# Side-chain substitutions in a minibinder against a PaaI family thioesterase

The target is a PaaI family thioesterase from Alphaproteobacteria.

Target sequence: MADRNPPLAGSNEDVTSGGWLGEVTEGEWKGWLKWMPGDPFEDHVGPFYARRDEQGIVCAFRPQAHNCNGGGMIHGGTLMTFADYALFMIPAQSGEMVHGVTVTMNSEFVGPARAGEMLTARGDVVRAGKSLVFVRGTISGEEGPVLAFSGTIKRINRR

Starting binder sequence: LPGGPRIIEVTFRQNGAVQTQTFLAEDQEEFQEIIDFLRALANRFPNPAEREGLLALTEEIARQ

The predicted pose of the binder on its target:
């Protein structure tokens, strides 16, 4: 009878943010979190949002016309920017906000995405070492996977 | 160079598709972390042949 320890959804996420994340209080994204004070490049491409649910961290945004290439498709750079954002958010699902830099990123464009569609990213930390953190994930749209990505974060100030 | 920077490129099969991943190891500690990652990744593969393929490649790289 001793294994009554269900996982607790939502615990610890604000503790790991240390005030880096703020809650959106109105509109479509009410209840989602965003970086505070923000990241100028990501805010221009996004804004990007995240929240914790029963599956872990989910990142999301809704691309607009300015996220498209000249042919009207979502620019691959938009998706890679969102994937880079997700690389740093996904570790929070295990209680760690990683301070570091992206040193590798691998991407495979596997499906279409359209402006106005909500895109989400989920993944996990495959391994977190003393120097390197290895993260994998997928960006998904309404019709399925859009981008498979993996990346390596090199820690800074990991004392 | 022992303990110096090296680039590691691995090509392996996962879910029936060929995957290629590249890493930079700046020293022996990072090299070992990459080896440990590749072992952890391979052990997530449900297909036994694909798992053993990446494990064997990983151990070959580790001996270098």

All structures described here are models, and the changes in binding estimated from them have not been tested by experiment.

## 1. Phenylalanine 37 to tyrosine

In the starting design, which serves as the first reference, Phe37 on the binder's helix lies against target Val126, Arg127 and Phe134. With tyrosine here, the binder is predicted to bind more tightly, and this variant becomes the reference. The ring keeps its neighbours, while the added hydroxyl forms a hydrogen bond with target Arg136. The gain probably comes from adding a polar contact without giving up aromatic packing.

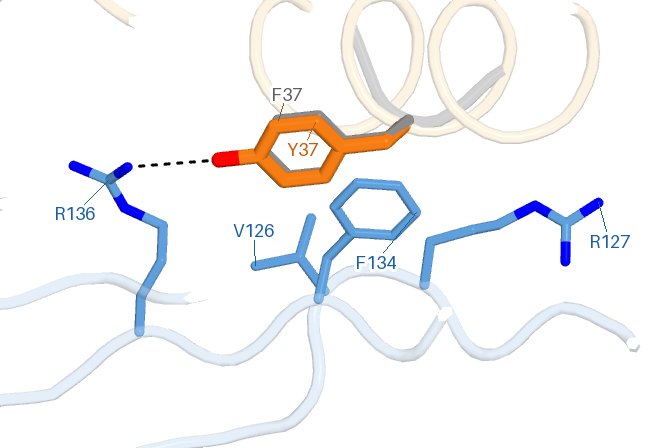
Phenylalanine 37 to tyrosine, with the old side chain in gray, the new one in orange, and target Val126, Arg127, Phe134 and Arg136 in blue. Only one of the repeated predictions is pictured each time, with dashes for its possible hydrogen bonds; the text goes by what most predictions agree on, which may be fewer bonds.

## 2. Glutamine 19 to arginine

Gln19, on the binder's second strand, hydrogen-bonds to target Glu108. Arginine is predicted to leave binding about the same, so the reference stands. Arg19 makes a salt bridge with Glu108, but binder Gln14, Tyr37 and Leu41 lose their contacts with target Arg136, which now lies near the like charge of binder Arg44. These effects may cancel.

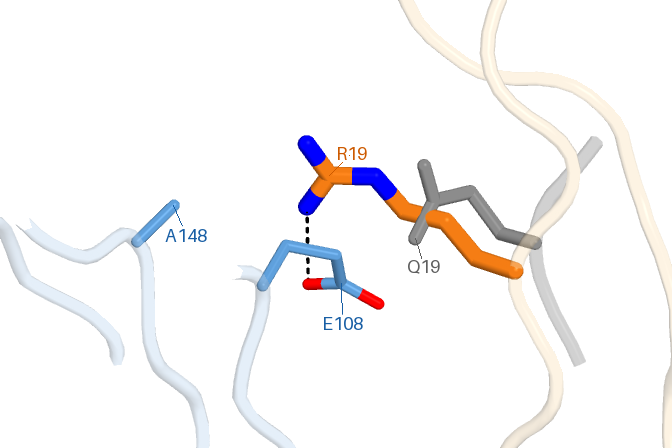
Glutamine 19 to arginine, with target Glu108 and Ala148.

## 3. Glutamate 30 to aspartate

The binder's helical Glu30 rests against target Ser131 and Leu132 and forms a salt bridge with Lys154. Shortening it to aspartate is predicted to destabilize the complex severely, and glutamate is retained. No reliable bound arrangement emerges. Because the charge is unchanged, the cause may lie in side-chain geometry or in aspartate's lower preference for helices.

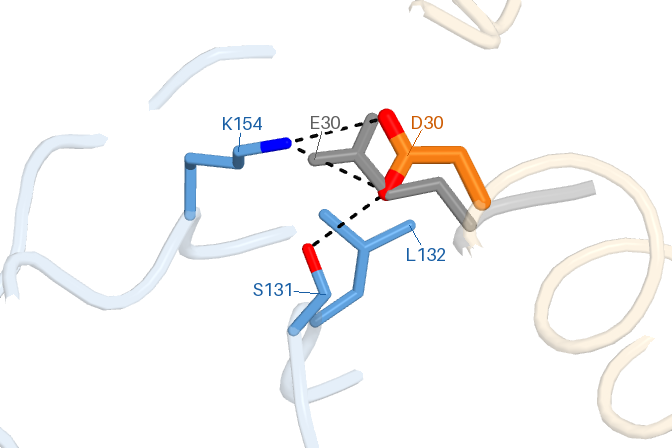
Glutamate 30 to aspartate, beside target Ser131, Leu132 and Lys154.

## 4. Glutamate 33 to proline

A turn further along the binder's helix, Glu33 touches target Gly129 and Ser131 and hydrogen-bonds to the backbone of Lys130, Ser131 and Leu132. Proline is predicted to be highly damaging and is not kept. The variant cannot be placed on the target with confidence. Proline has no side-chain group to accept those bonds and also disrupts helices, and either could explain the loss.

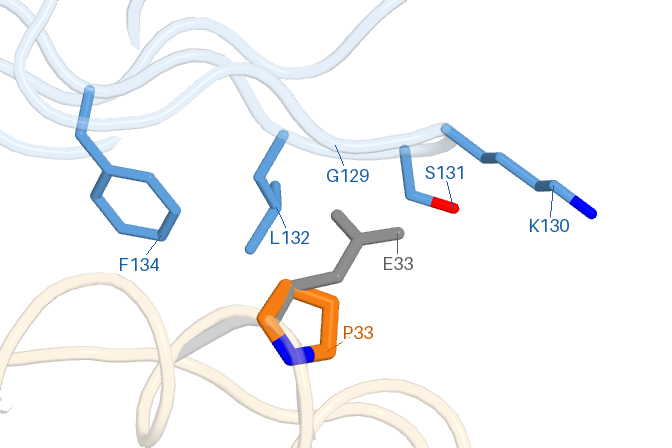
Glutamate 33 to proline, overlaid on the reference pose near target Gly129 to Leu132.

## 5. Glutamate 30 to leucine

This step puts leucine in place of binder Glu30, the neighbour of target Ser131 and Leu132 and the charge partner of Lys154. The variant is predicted to bind more weakly and is set aside. Leu30 touches only Leu132, and the missing salt bridge is a likely cost. Binder Gln14, Glu29 and Ile34 also lose their contacts with target Arg136, Ser131 and Phe134, respectively.

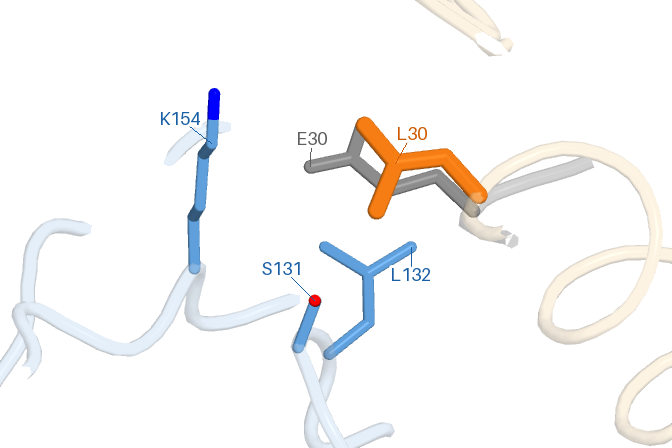
Glutamate 30 to leucine, with target Ser131, Leu132 and Lys154.

## 6. Leucine 41 to phenylalanine

Leu41, on the binder's helix, leans on target Arg136. Phenylalanine is predicted to be tolerated without benefit, leaving the reference unchanged. The ring meets the same arginine, although binder Gln14 loses its hydrogen bond to that residue. Either hydrophobic side chain seems able to supply the packing.

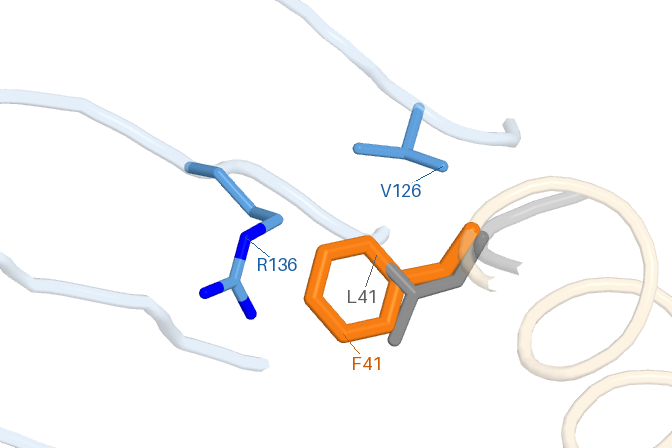
Leucine 41 to phenylalanine, near target Val126 and Arg136.

## 7. Isoleucine 34 to valine

Ile34 extends from the binder's helix onto the hydrophobic target residues Leu132 and Phe134. Trimming it to valine is predicted to be harmless, but brings no gain and is not adopted. Val34 still meets Phe134 while losing Leu132, which suggests that the latter contact contributes little from this position.

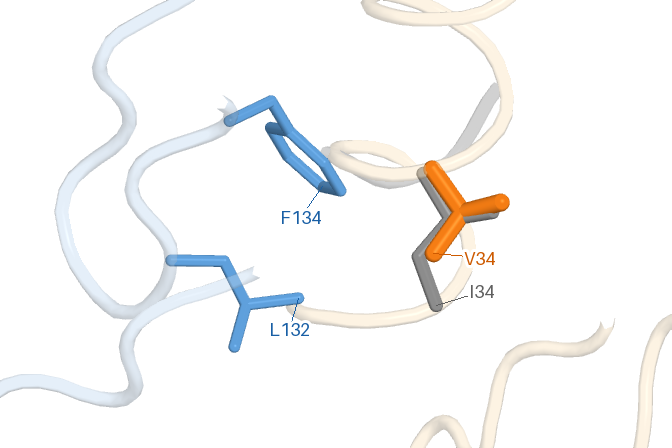
Isoleucine 34 to valine, with target Leu132 and Phe134.

## 8. Glutamate 29 to tyrosine

Early in the binder's helix, Glu29 hydrogen-bonds to target Ser131. With tyrosine, the design is predicted to bind about as tightly as the reference, which is retained. Tyr29 makes no lasting contact with the target, so the original hydrogen bond appears dispensable.

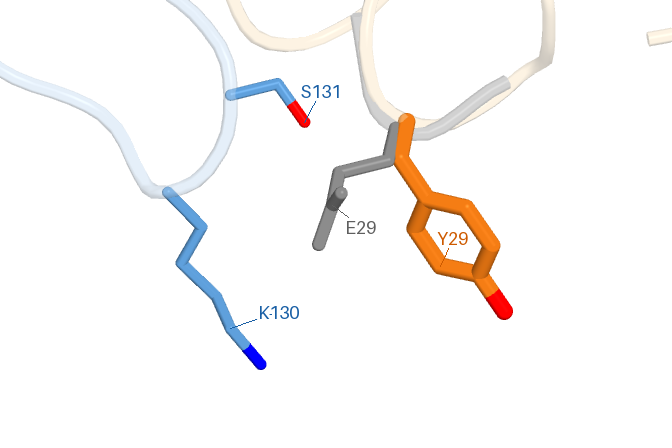
Glutamate 29 to tyrosine, near target Lys130 and Ser131.

## 9. Glutamate 30 to arginine

Here the substitution reverses the charge of binder Glu30, which pairs with target Lys154 and lies against Ser131 and Leu132. Arginine is predicted to be very harmful and is discarded. The models give no dependable binding position. A plausible reason is that a bulky positive side chain replaces attraction to Lys154 with repulsion.

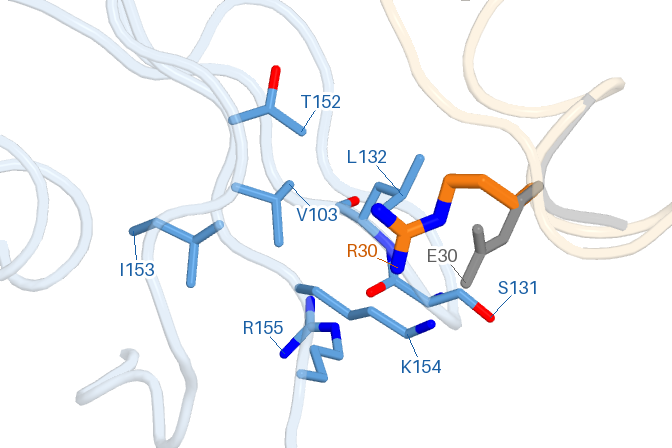
Glutamate 30 to arginine, superimposed on the reference pose among target residues including Ser131, Leu132 and Lys154.

## 10. Glutamine 19 to leucine

Binder Gln19 offers its amide to target Glu108 in a hydrogen bond. Exchanging it for leucine is predicted to destabilize the complex, so glutamine stays. Leu19 lies against Glu108 but cannot bond to it. Covering a carboxylate with a nonpolar group probably displaces water without providing a polar partner in return.

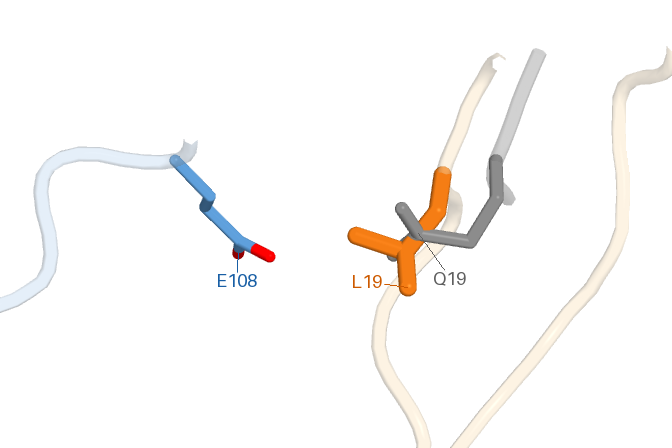
Glutamine 19 to leucine, beside target Glu108.

## 11. Leucine 1 to methionine, glutamine 19 to isoleucine and arginine 44 to asparagine

Binder Leu1 has no persistent target contact, whereas Gln19 bonds to target Glu108. Arg44, on the binder's helix, forms a salt bridge with target Asp124 and touches Val126. Together, the substitutions are predicted to be severely damaging, and none is carried forward. No trustworthy complex is obtained. The loss of polar partners for both Glu108 and Asp124 is a reasonable explanation, but the individual effects cannot be separated.

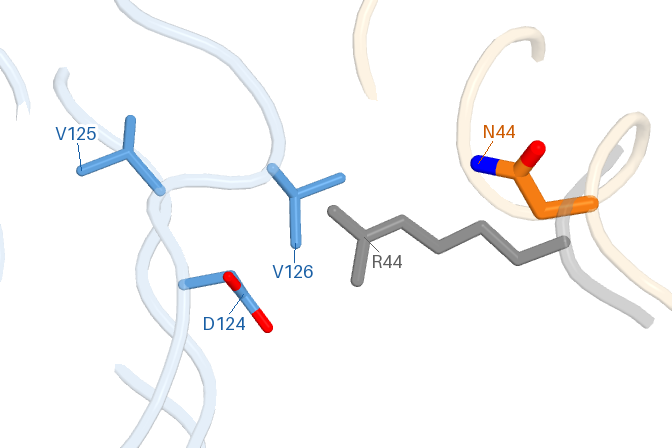
Arginine 44 to asparagine, with target Asp124, Val125 and Val126.

## 12. Glutamine 14 to glutamate

On the binder's first strand, Gln14 hydrogen-bonds to target Arg136. Glutamate is predicted to stabilize the complex and joins Tyr37 in the new reference. Glu14 forms a salt bridge with Arg136, while binder Tyr37 loses its hydrogen bond to that arginine. Gaining a complementary charge with almost no change in shape apparently outweighs this loss.

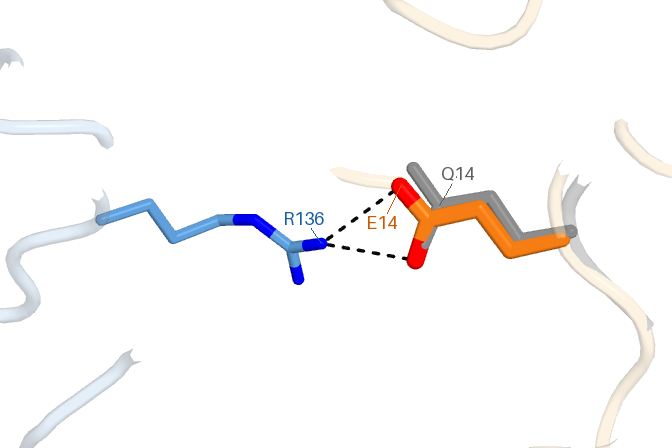
Glutamine 14 to glutamate, with target Arg136.

## 13. Glutamine 19 to arginine, glutamine 21 to glutamate and phenylalanine 23 to leucine

All three positions lie on the binder's second strand. In the reference, Gln19 only grazes target Glu108, Gln21 has marginal contact with target Asn106, Arg136 and Ser150, and Phe23 rests on target Phe134. The combination is predicted to be advantageous and becomes the reference.

Arg19 now lies against Glu108 and forms a salt bridge with it, despite sitting near the positive Arg136. Glu21 touches Asn106, pairs with Arg136 and hydrogen-bonds to Ser150, while Leu23 preserves the Phe134 contact. Elsewhere, the backbone of binder Thr22 gains a hydrogen bond to Asn106, binder Arg44 gains one to the backbone of target Val125, and binder Glu29 parts from target Lys130 and Ser131. Better charge matching along the strand probably helps, although no single substitution can be credited.

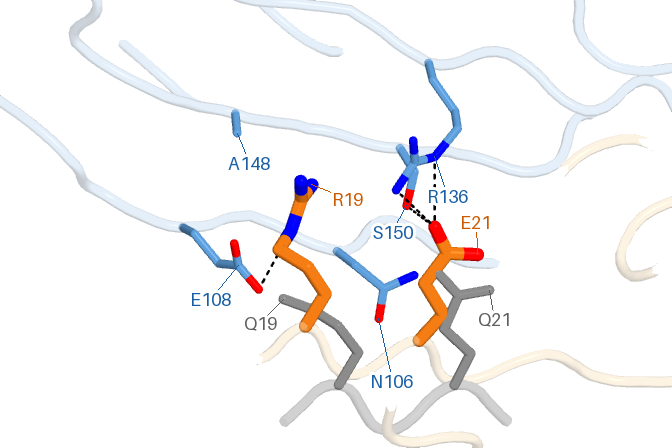
Glutamine 21 to glutamate and glutamine 19 to arginine, with target Asn106, Glu108, Arg136 and Ser150.

## 14. Glutamate 33 to tyrosine

Binder Glu33 still sits against target Gly129 and Ser131, bonding to the backbone from Lys130 to Leu132. The tyrosine variant is predicted to bind far more weakly and is dropped. Its position on the target is uncertain. Tyrosine fits a helix more readily than proline does, so their shared outcome points to a need for the carboxylate, which can accept several backbone hydrogen bonds at once.

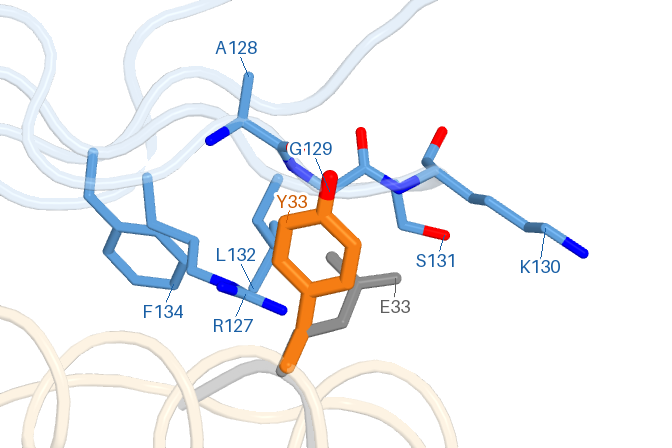
Glutamate 33 to tyrosine, overlaid on the reference pose beside target Arg127 to Leu132 and Phe134.

## 15. Glutamate 14 to tyrosine

In the reference, binder Glu14 forms a salt bridge with target Arg136. Tyrosine in its place is predicted to destabilize the complex greatly, and Glu14 remains. Tyr14 finds no stable partner on the target, and the return of the hydrogen bond from binder Tyr37 to Arg136 does not compensate. Together with the glutamine comparison, this suggests that position 14 needs to engage Arg136, preferably through a negative charge.

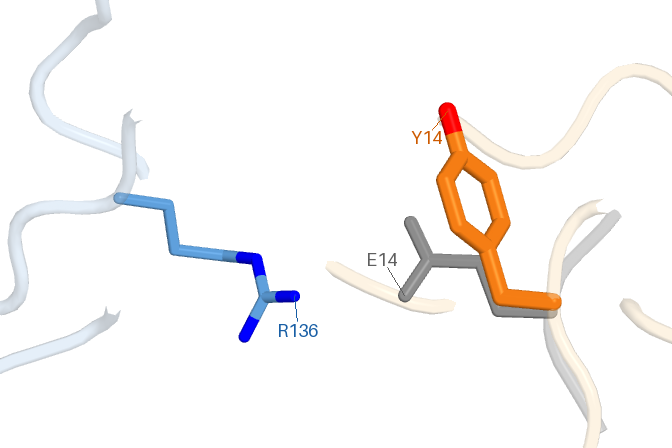
Glutamate 14 to tyrosine, with target Arg136.

## 16. Tyrosine 37 to methionine

The ring of binder Tyr37 covers target Val126, Arg127 and Phe134. Methionine is predicted to be strongly harmful, so tyrosine is kept. Met37 touches the same residues, and the identity of its neighbours therefore does not explain the result. Binder Glu21 trades its salt bridge with target Arg136 for a hydrogen bond to Asn106, and binder Arg44 loses its packing against target Val126. A broad, rigid ring may fill this site and support the surrounding contacts better than a flexible chain.

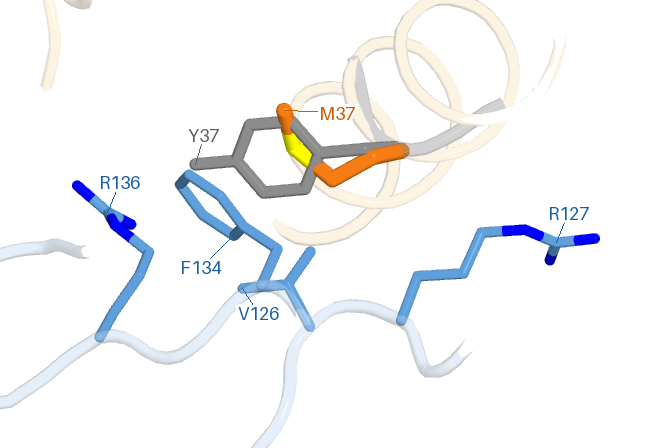
Tyrosine 37 to methionine, among target Val126, Arg127, Phe134 and Arg136.

## 17. Glutamate 21 to glutamine, glutamate 30 to aspartate and isoleucine 34 to valine

In the binder, Glu21 engages target Asn106, Arg136 and Ser150, Glu30 meets target Ser131, Leu132 and Lys154, and Ile34 spans target Leu132 and Phe134. With all three substituted, the design is predicted to bind more weakly, and the reference holds.

Gln21 retains only the Ser150 hydrogen bond, and Val34 only the Phe134 contact. Asp30 bonds to Ser131, touches Leu132 and keeps the Lys154 salt bridge, so aspartate can reach that lysine in this background, despite its outcome in step 3. The lost charge pair at position 21 and the reduced packing may both contribute, but their shares are unresolved.

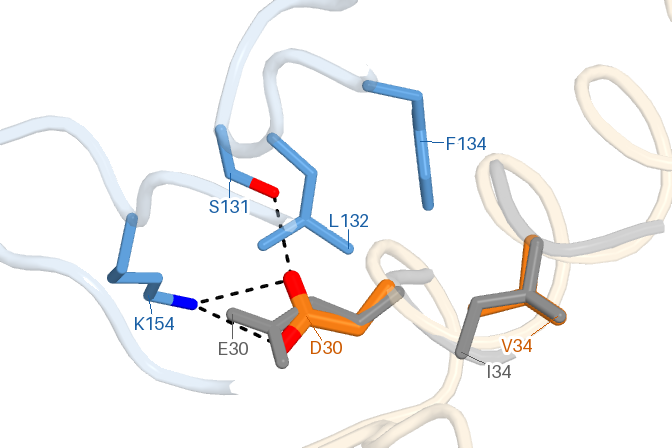
Glutamate 30 to aspartate and isoleucine 34 to valine, with target Ser131, Leu132, Phe134 and Lys154.

## 18. Leucine 23 to tyrosine

Leu23, on the binder's second strand, sits against target Phe134. Tyrosine is predicted to be damaging and is not adopted. Tyr23 maintains that contact, but the adjacent binder Thr22 loses its backbone hydrogen bond to target Thr104. Since phenylalanine occupies this position in earlier references, a ring can be accommodated, but the larger, more polar tyrosine may shift the strand relative to leucine.

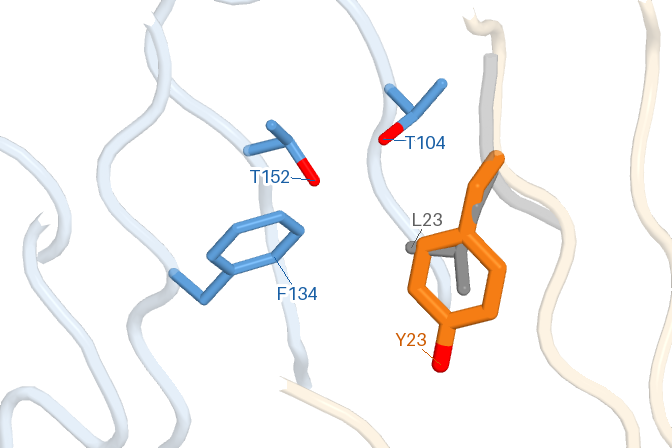
Leucine 23 to tyrosine, near target Thr104, Phe134 and Thr152.

## The preferred design and what the target favors

The best design in the series is the reference from step 13, which is predicted to bind far more tightly than the starting binder. It differs from the start in carrying Glu14, Arg19, Glu21, Leu23 and Tyr37.

Final binder sequence: LPGGPRIIEVTFRENGAVRTETLLAEDQEEFQEIIDYLRALANRFPNPAEREGLLALTEEIARQ

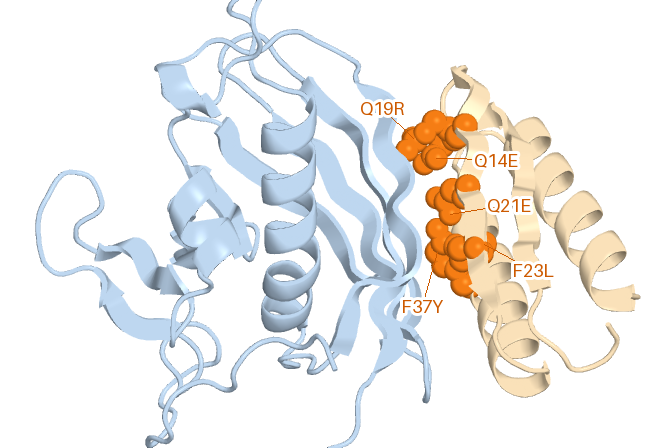
The whole final complex, with the target in pale blue, the binder in pale orange and the side chains that differ from the start as orange spheres.

The predictions favor a binder that covers the hydrophobic patch formed by target Val126, Leu132 and Phe134 and matches the charges around it. On the binder's helix, they favor glutamate at 30 for target Lys154, glutamate at 33 for the target backbone from Lys130 to Leu132, and an aromatic residue at 37, preferably tyrosine. On the strands, they favor glutamate at 14 for target Arg136, along with Arg19, Glu21 and Leu23, which are supported as a group. Binder Arg44 complements target Asp124, although its contribution is never isolated.

Binder positions 29, 34 and 41 appear more permissive, accepting tyrosine, valine and phenylalanine, respectively. The predictions argue against shortening, neutralizing or reversing the charge of Glu30, replacing Glu33 with proline or tyrosine, and placing methionine at 37, leucine at 19, or tyrosine at 14 or 23.